Designing a minibinder against a Mesorhizobium DUF6916 protein

A phenylalanine on a beta strand was the landmark of this site, a largely hydrophobic patch with polar edges on a DUF6916 domain-containing protein from Mesorhizobium.

Target sequence: MDSPAYLGNSAPSSTVGSPTMIENLTRSHFEPHVGDVFAIATEGADVPLVLNEAKPLGTALREGGAFSLSFIGPAASLLPQATYPLRHAVLGEVEIFIVPVGRHKDGVVYEAVFT

Starting 63-residue binder: SRLVRRRAEELRRFMDELPEGSERIYREFAGRLREAGGELDDEEIFMIIFEVVKRFHEFIKNQ

The two are predicted to dock like this:
Amino acid sequence: MDSPAYLGNSAPSSTVGSPTMIENLTRSHFEPHVGDVFAIATEGADVPLVLNEAKPLGTALREGGAFSLSFIGPAASLLPQATYPLRHAVLGEVEIFIVPVGRHKDGVVYEAVFT
Amino acid sequence: SRLVRRRAEELRRFMDELPEGSERIYREFAGRLREAGGELDDEEIFMIIFEVVKRFHEFIKNQ
């Protein structure tokens, strides 16, 4: 059995027990949701991250290849580098390793690499 | 190769200035990329990690 993220977060029938939703999420799954809020549950209040960009990585530049996501979070709430469960109304819960990499006029910029 | 060796030296220096525990975190991250990626080779994984660490290091230094 792999990680709980592959099993516990899939939909019951065609997606439950199907690691495809978690393991096979691609850039095109995220791209329609640029501008959307992804919420991270913390010990305190949820931290809202706005998906700012989804771009391909690597030399293959193919649909299923590695990609990076850019998120903007609140200026007052600096998240340390870590893997967080991000919740989104359509995509569900996705575990994503994020790293603070800058500041933007609207808050802290985080980068995430996803495959 | 010479480029990989130079970047590995830079990564070591950056890692020394990151928060405690970072080396373990990035080792685990590299492992996740190998497990999920399949088509990424070791050099590509190294470069992905290097760029993330470099940007994080620059962020910390500019705080």
């Amino acid at each position: 059995m792999d990680s709980p993220a592959y099993l516990g977060n899939s939909a019951p029938s065609s997606t439950v027990g199907s690691p495809t939703m978690i393991e096979n999420l691609t850039r095109s799954h995220f791209e329609p949701h640029v501008g959307d809020v992804f919420a991270i549950a913390t010990e305190g209040a949820d931290v809202p991250l706005v998906l700012n960009e989804a771009k391909p990585l690597g030399t293959a530049l193919r649909e299923g290849g590695a990609f990076s996501l850019s998120f903007i979070g609140p200026a007052a709430s600096l998240l340390p580098q870590a893997t967080y469960p991000l919740r989104h109304a359509v995509l569900g819960e996705v575990e994503i390793f994020i790293v603070p990499v800058g500041r933007h006029k609207d808050g802290v910029v985080y980068e995430a690499v996803f495959t | 190769s010479r480029l990989v060796r130079r970047r590995a030296e830079e990564l070591r220096r950056f890692m020394d200035e990151l928060p405690e525990g970072s080396e373990r975190i990035y080792r685990e991250f590299a492992g996740r990329l190998r497990e999920a990626g399949g088509e990424l080779d070791d050099e590509e994984i190294f470069m992905i990690i290097f760029e993330v660490v470099k940007r994080f290091h620059e962020f910390i230094k500019n705080q």

The binder lay with helix 2 against target Phe97 and helix 3 along target Val99 to Gly102. All structures and binding effects here were computed, and none was measured. Each mutant was made from the best binder so far, the current lead, and compared with it.

1. The first mutant combined p.Glu39Gln, p.Glu44Asn and p.Arg55Val. The binder's glutamates only grazed the target, while Arg55 on helix 3 lay against target Val101 and formed a salt bridge with Glu111. This sequence was predicted to bind far more loosely and was dropped. No reliable pose emerged. Losing the salt bridge was a plausible cause, though not an isolated one.

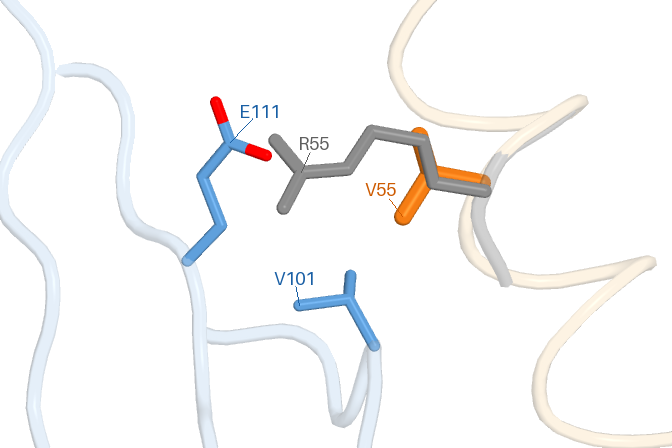
p.Arg55Val overlaid on the earlier pose near target Val101 and Glu111, with the old side chain gray, the new one orange and target residues blue. Dashes in these pictures mark polar contacts in a single prediction; the text follows the consensus of the predictions, so the two can differ.

2. Next came p.Arg32Leu, p.Leu40Tyr and p.Phe56Leu. Binder Arg32 hydrogen-bonded to target Thr83, Leu40 made only glancing contact, and Phe56 on helix 3 covered target Gln81, Val99 and Pro100. Predicted affinity sank far below the current lead's, with no trustworthy pose. Leucine may have covered that patch poorly, but the other mutations could also have contributed.

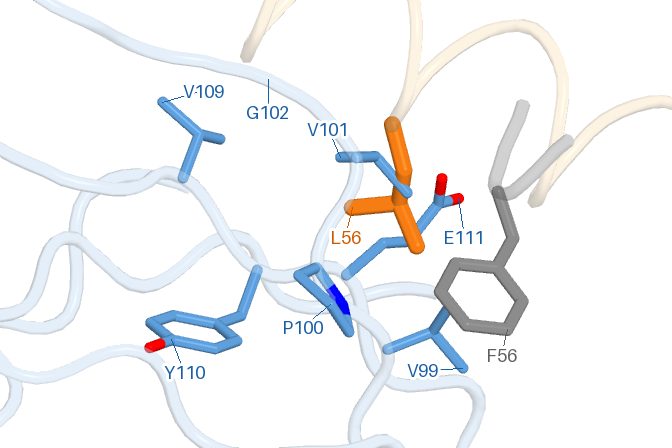
p.Phe56Leu overlaid on the earlier pose near target Val99, Pro100 and Val101.

3. On its own, p.Phe56Trp enlarged the ring facing target Gln81, Val99 and Pro100. In a word, the prediction was better, and by a wide margin, so this became the current lead. Trp56 rested on target Val99 and Pro100, and the binder shifted. Its Gly21 backbone replaced Ser22 and Tyr26 in hydrogen-bonding to target Gln81, while its Arg24 and Ile25 reached target Phe97 and Val99, respectively. The broader indole probably fitted this hydrophobic surface better.

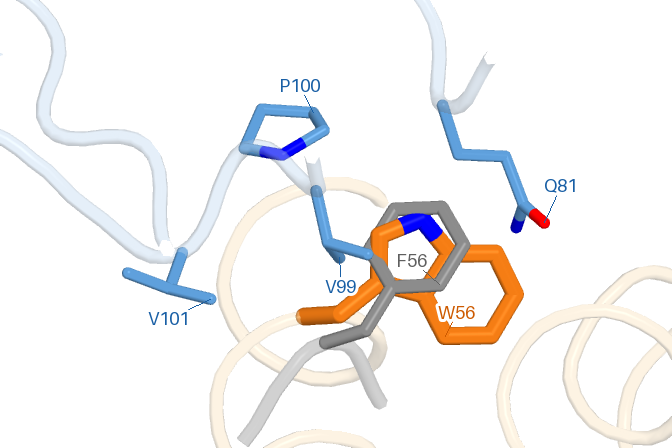
p.Phe56Trp beside target Gln81, Val99, Pro100 and Val101.

4. This mutant carried p.Arg24Glu, p.Trp56Tyr and p.Lys61Arg. Binder Arg24 touched target Phe97, Trp56 touched target Val99 and Pro100, and Lys61 had no lasting contact. Together the mutations greatly weakened predicted binding and left no dependable pose. I suspected the loss of the indole, without being able to separate it from the rest.

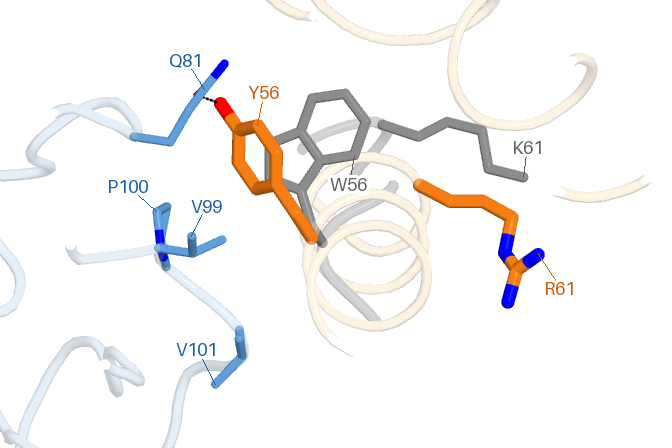
p.Trp56Tyr and p.Lys61Arg with target Gln81, Val99, Pro100 and Val101.

5. Here p.Ala36Leu and p.Ile60Leu accompanied p.Trp56Gln. Binder Ala36 brushed target Ala66 and Thr115, and Ile60 brushed target Pro100, beside the tryptophan. The sequence bound far more loosely in the prediction, and its placement was uncertain. A flexible, polar glutamine was probably a poor substitute for a broad ring.

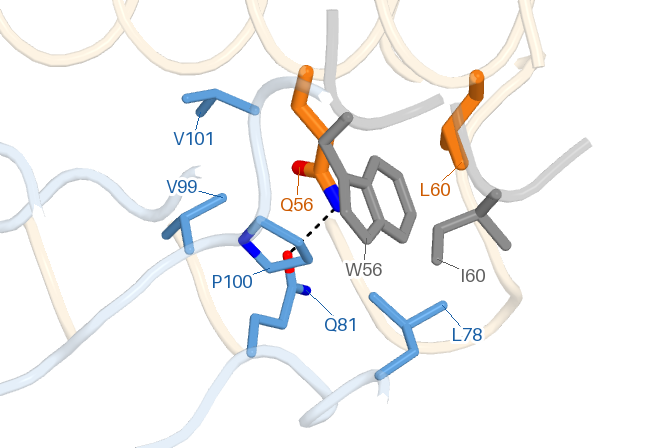
p.Trp56Gln and p.Ile60Leu near target Leu78, Gln81, Val99 and Pro100.

6. The next set was p.Arg32Ile, p.Ile48Leu and p.Phe59Val. Binder Arg32 lay against target Val113 and Phe114, and Ile48 against target Leu57. Phe59, late in helix 3, sat among target Leu78, Pro100 to Arg103, and Val108. Computed affinity fell far below the current lead's, without a credible pose. Valine may have been too short to fill the phenylalanine's place, although all three mutations altered interface residues.

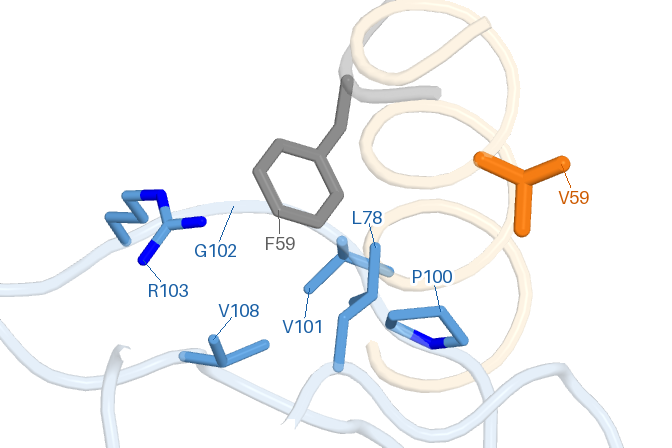
p.Phe59Val overlaid on the earlier pose near target Leu78, Pro100, Arg103 and Val108.

7. Another mutant joined p.Phe29Leu, p.Glu39Trp and p.Arg55Tyr. Phe29 on binder helix 2 contacted target Phe97, Val99, Ala112 and Val113. Binder Glu39 skimmed the loop around target Arg62, and Arg55 paired with target Glu111. My short summary of the prediction was much worse. With no reliable pose to inspect, the lost ring, lost salt bridge and added loop bulk all remained possible causes.

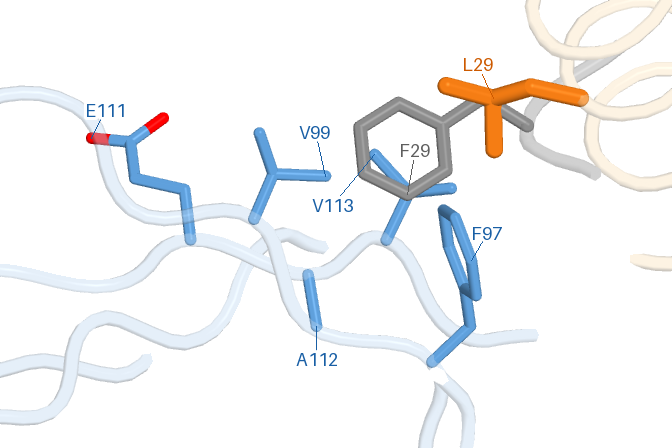
p.Phe29Leu overlaid on the earlier pose near target Phe97, Val99 and Val113.

8. Then came p.Ile25Tyr, p.Leu33Met and p.Trp56Phe. Binder Ile25 touched target Gln81 and Val99, Leu33 touched target Val113, and Trp56 covered target Val99 and Pro100. The combination sharply weakened modelled binding. The binder moved, with Tyr25 reaching target Leu7, Phe97 and the Gly8 backbone, and Met33 meeting target Thr115. Binder Ser22 and Tyr26 regained their hydrogen bonds to target Gln81, suggesting that restoring Phe56 had partly restored the starting arrangement.

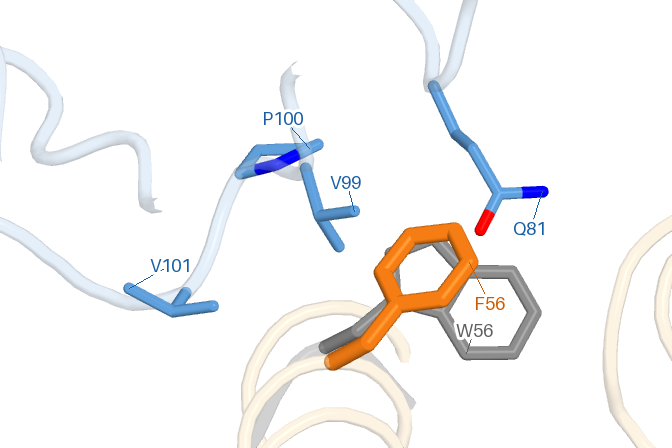
p.Trp56Phe beside target Gln81, Val99, Pro100 and Val101.

9. This mutant combined p.Leu18Phe, p.Arg32Gln and p.Glu35Ala. Binder Leu18, in a loop, had no lasting contact. On helix 2, Arg32 lay against target Val113 and Phe114, and Glu35 grazed target Thr115. The sequence was predicted to bind more tightly, and all three mutations were kept. Gln32 retained target Val113 and hydrogen-bonded to Thr115, while binder Arg55 added packing against target Glu111. A neutral amide may have suited this edge, but no mutation could take sole credit.

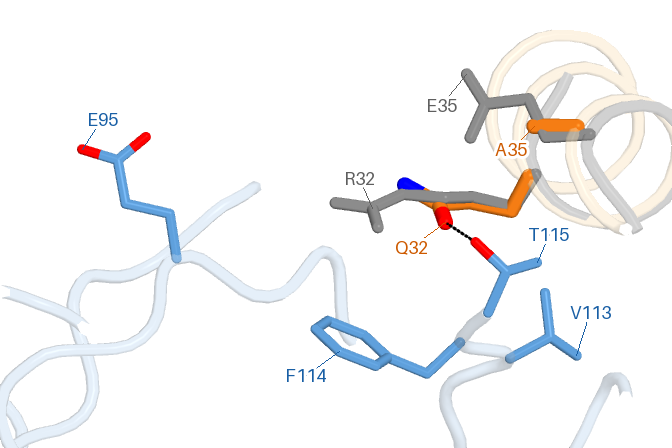
p.Arg32Gln and p.Glu35Ala near target Glu95, Val113, Phe114 and Thr115.

10. The single mutation p.Phe14Leu changed a helix 1 residue with no regular target partner. Predicted affinity stayed about level, and the current lead stood. Leucine also stayed clear of the target, which probably explained the tolerance.

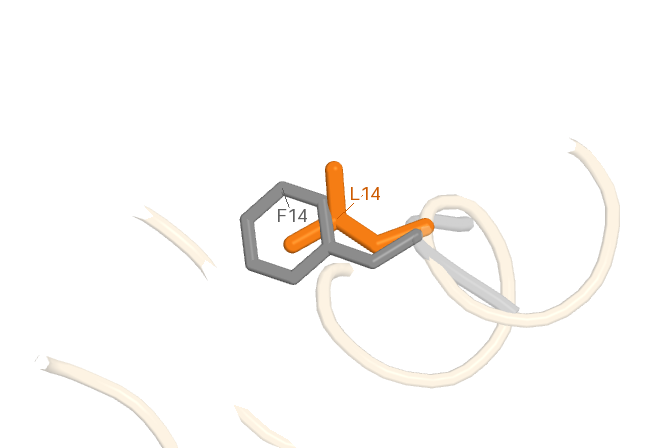
p.Phe14Leu, with no target residue near enough to draw.

11. Next were p.Met15Tyr, p.Arg24Glu and p.Val53Ile. Of the old residues, only Arg24 on helix 2 steadily touched the target, at Phe97. The predicted result, in a word, was better, and this became the current lead. Glu24 kept that contact and hydrogen-bonded to target Gln81, as did binder Trp56, while the Gly21 backbone let go. Carboxylate and indole can both partner an amide, which may have helped, though indirect effects of the other two mutations remained possible.

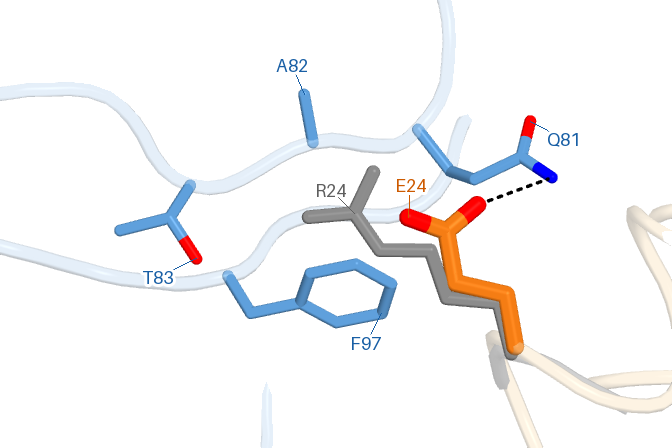
p.Arg24Glu near target Gln81, Ala82, Thr83 and Phe97.

12. This set comprised p.Gly21Ser, p.Phe29Thr and p.Met47Leu. Binder Gly21 grazed target Gln81, Phe29 spanned target Phe97, Val99, Ala112 and Val113, and Met47 had no stable partner. The mutations left predicted binding about as it was and were not kept. Ser21 hydrogen-bonded to target Gln81 as Trp56 lost it, and Thr29 retained only target Val113. Binder Gln32 gained hydrogen bonds to the target backbone at Phe97 and Val113, perhaps compensating for the missing ring.

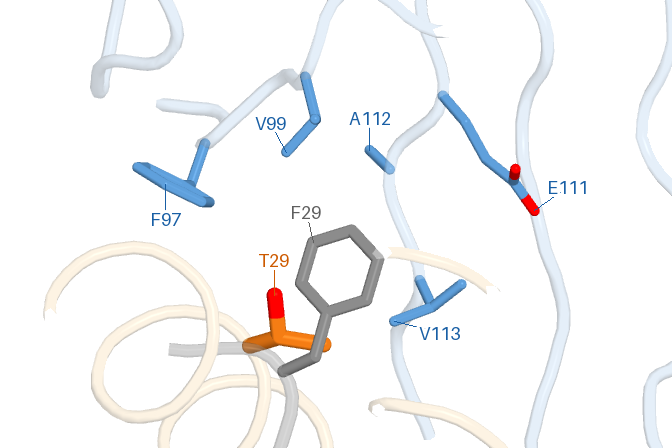
p.Phe29Thr near target Phe97, Val99, Ala112 and Val113.

13. Tested alone, p.Gly21Ser added a hydroxyl where helix 2 just reached target Gln81. The sequence was predicted to bind with much the same tightness and was set aside. Again Ser21 gained a hydrogen bond to that glutamine while binder Trp56 lost contact with it, apparently an even trade.

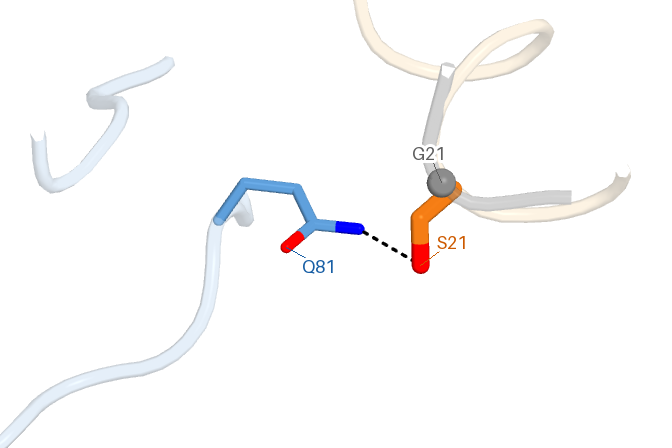
p.Gly21Ser beside target Gln81.

14. With p.Phe29Tyr, a hydroxyl was added to the ring touching target Phe97, Val99, Ala112 and Val113. Computed affinity remained close to that of the current lead, which was retained. Tyr29 kept those partners except Val99, and binder Glu39 gained packing against target Arg62. The site seemed to accommodate the hydroxyl without rewarding it.

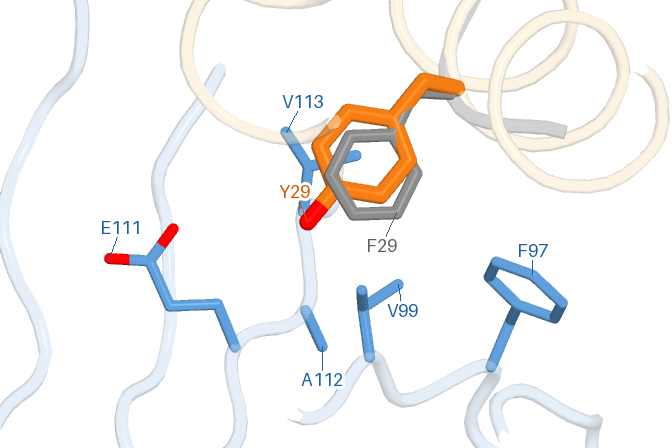
p.Phe29Tyr near target Phe97, Val99, Ala112 and Val113.

15. By itself, p.Trp56Tyr replaced the indole that hydrogen-bonded to target Gln81 and covered Val99 and Pro100. My word for this prediction was worse, so tryptophan stayed. Tyr56 kept the hydrogen bond and target Val99 but lost Pro100, while the binder's Gly21 backbone regained target Gln81. Since phenylalanine had reached the proline and still fared worse than tryptophan, the indole's overall size and shape probably mattered more than any one contact.

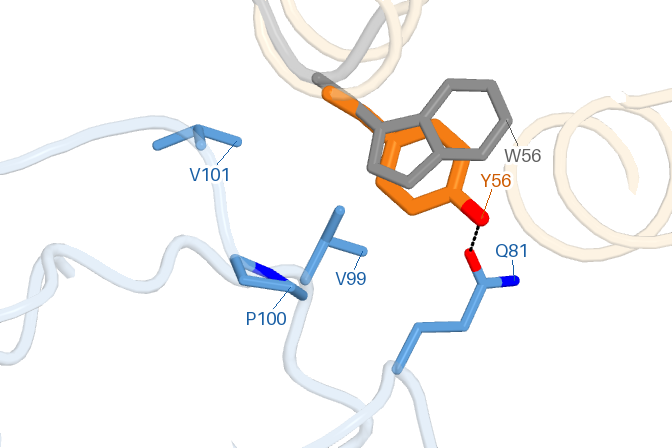
p.Trp56Tyr beside target Gln81, Val99, Pro100 and Val101.

16. The mutation p.Phe59Trp enlarged the ring sitting among target Leu78, Pro100 to Arg103, and Val108. It left modelled binding essentially unchanged and was not adopted. Trp59 met the same residues, so its extra area apparently found nothing more to grip.

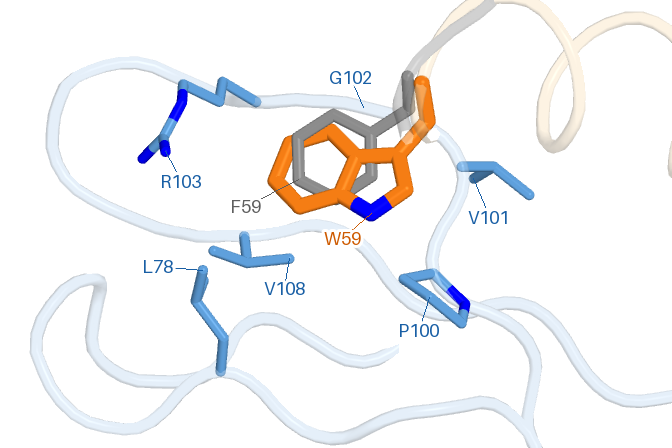
p.Phe59Trp near target Leu78, Pro100, Arg103 and Val108.

17. This mutant combined p.Gly21Ser, p.Glu39Ala and p.Met47Leu. Binder Gly21 and Met47 made little or no contact, whereas loop residue Glu39 touched target Ala60 and formed a salt bridge with Arg62. The sequence was expected to bind about as tightly, leaving the current lead in place. Ala39 lost those contacts, and Ser21 again took target Gln81 from Trp56. Binder Gln32 and Leu33 reached target Phe114, and Ile48 reached target Val113. Either the salt bridge contributed little or the new packing offset its loss.

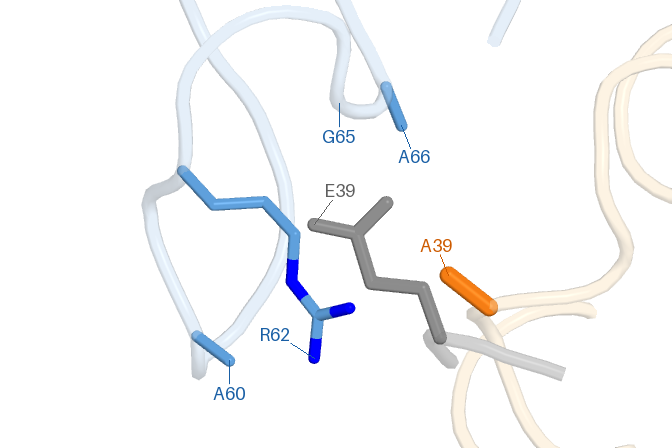
p.Glu39Ala near target Ala60, Arg62, Gly65 and Ala66.

The best design overall was mutant 11, carrying p.Met15Tyr, p.Leu18Phe, p.Arg24Glu, p.Arg32Gln, p.Glu35Ala, p.Val53Ile and p.Phe56Trp. It was predicted to bind far better than the start, with a confidently modelled interface.

Final sequence: SRLVRRRAEELRRFYDEFPEGSEEIYREFAGQLRAAGGELDDEEIFMIIFEVIKRWHEFIKNQ

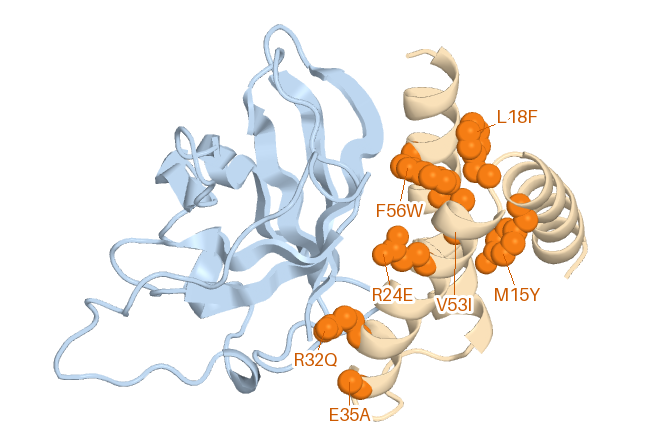
The final complex, with the target pale blue, the binder pale orange and side chains that differ from the start as orange spheres.

Above all, the predictions favored tryptophan at binder position 56, over target Val99 and Pro100 and within reach of Gln81. Position 59 did equally well with phenylalanine or tryptophan. Binder Ile25, Phe29, Leu33 and Val52 supplied hydrophobic cover across target Phe97, Val99 and Val113, although position 29 also accepted tyrosine and, in one combination, threonine. At the polar edges, the favored design placed Glu24 by target Gln81, Gln32 by target Val113 and Arg55 by target Glu111, though none was tested alone.

The clearest thing to avoid was a smaller ring at position 56. Shrinking binder Phe59 or removing the Arg55 charge also looked risky, on evidence from combined mutants only. A new hydrogen bond to target Gln81 brought no predicted gain when it displaced an existing one.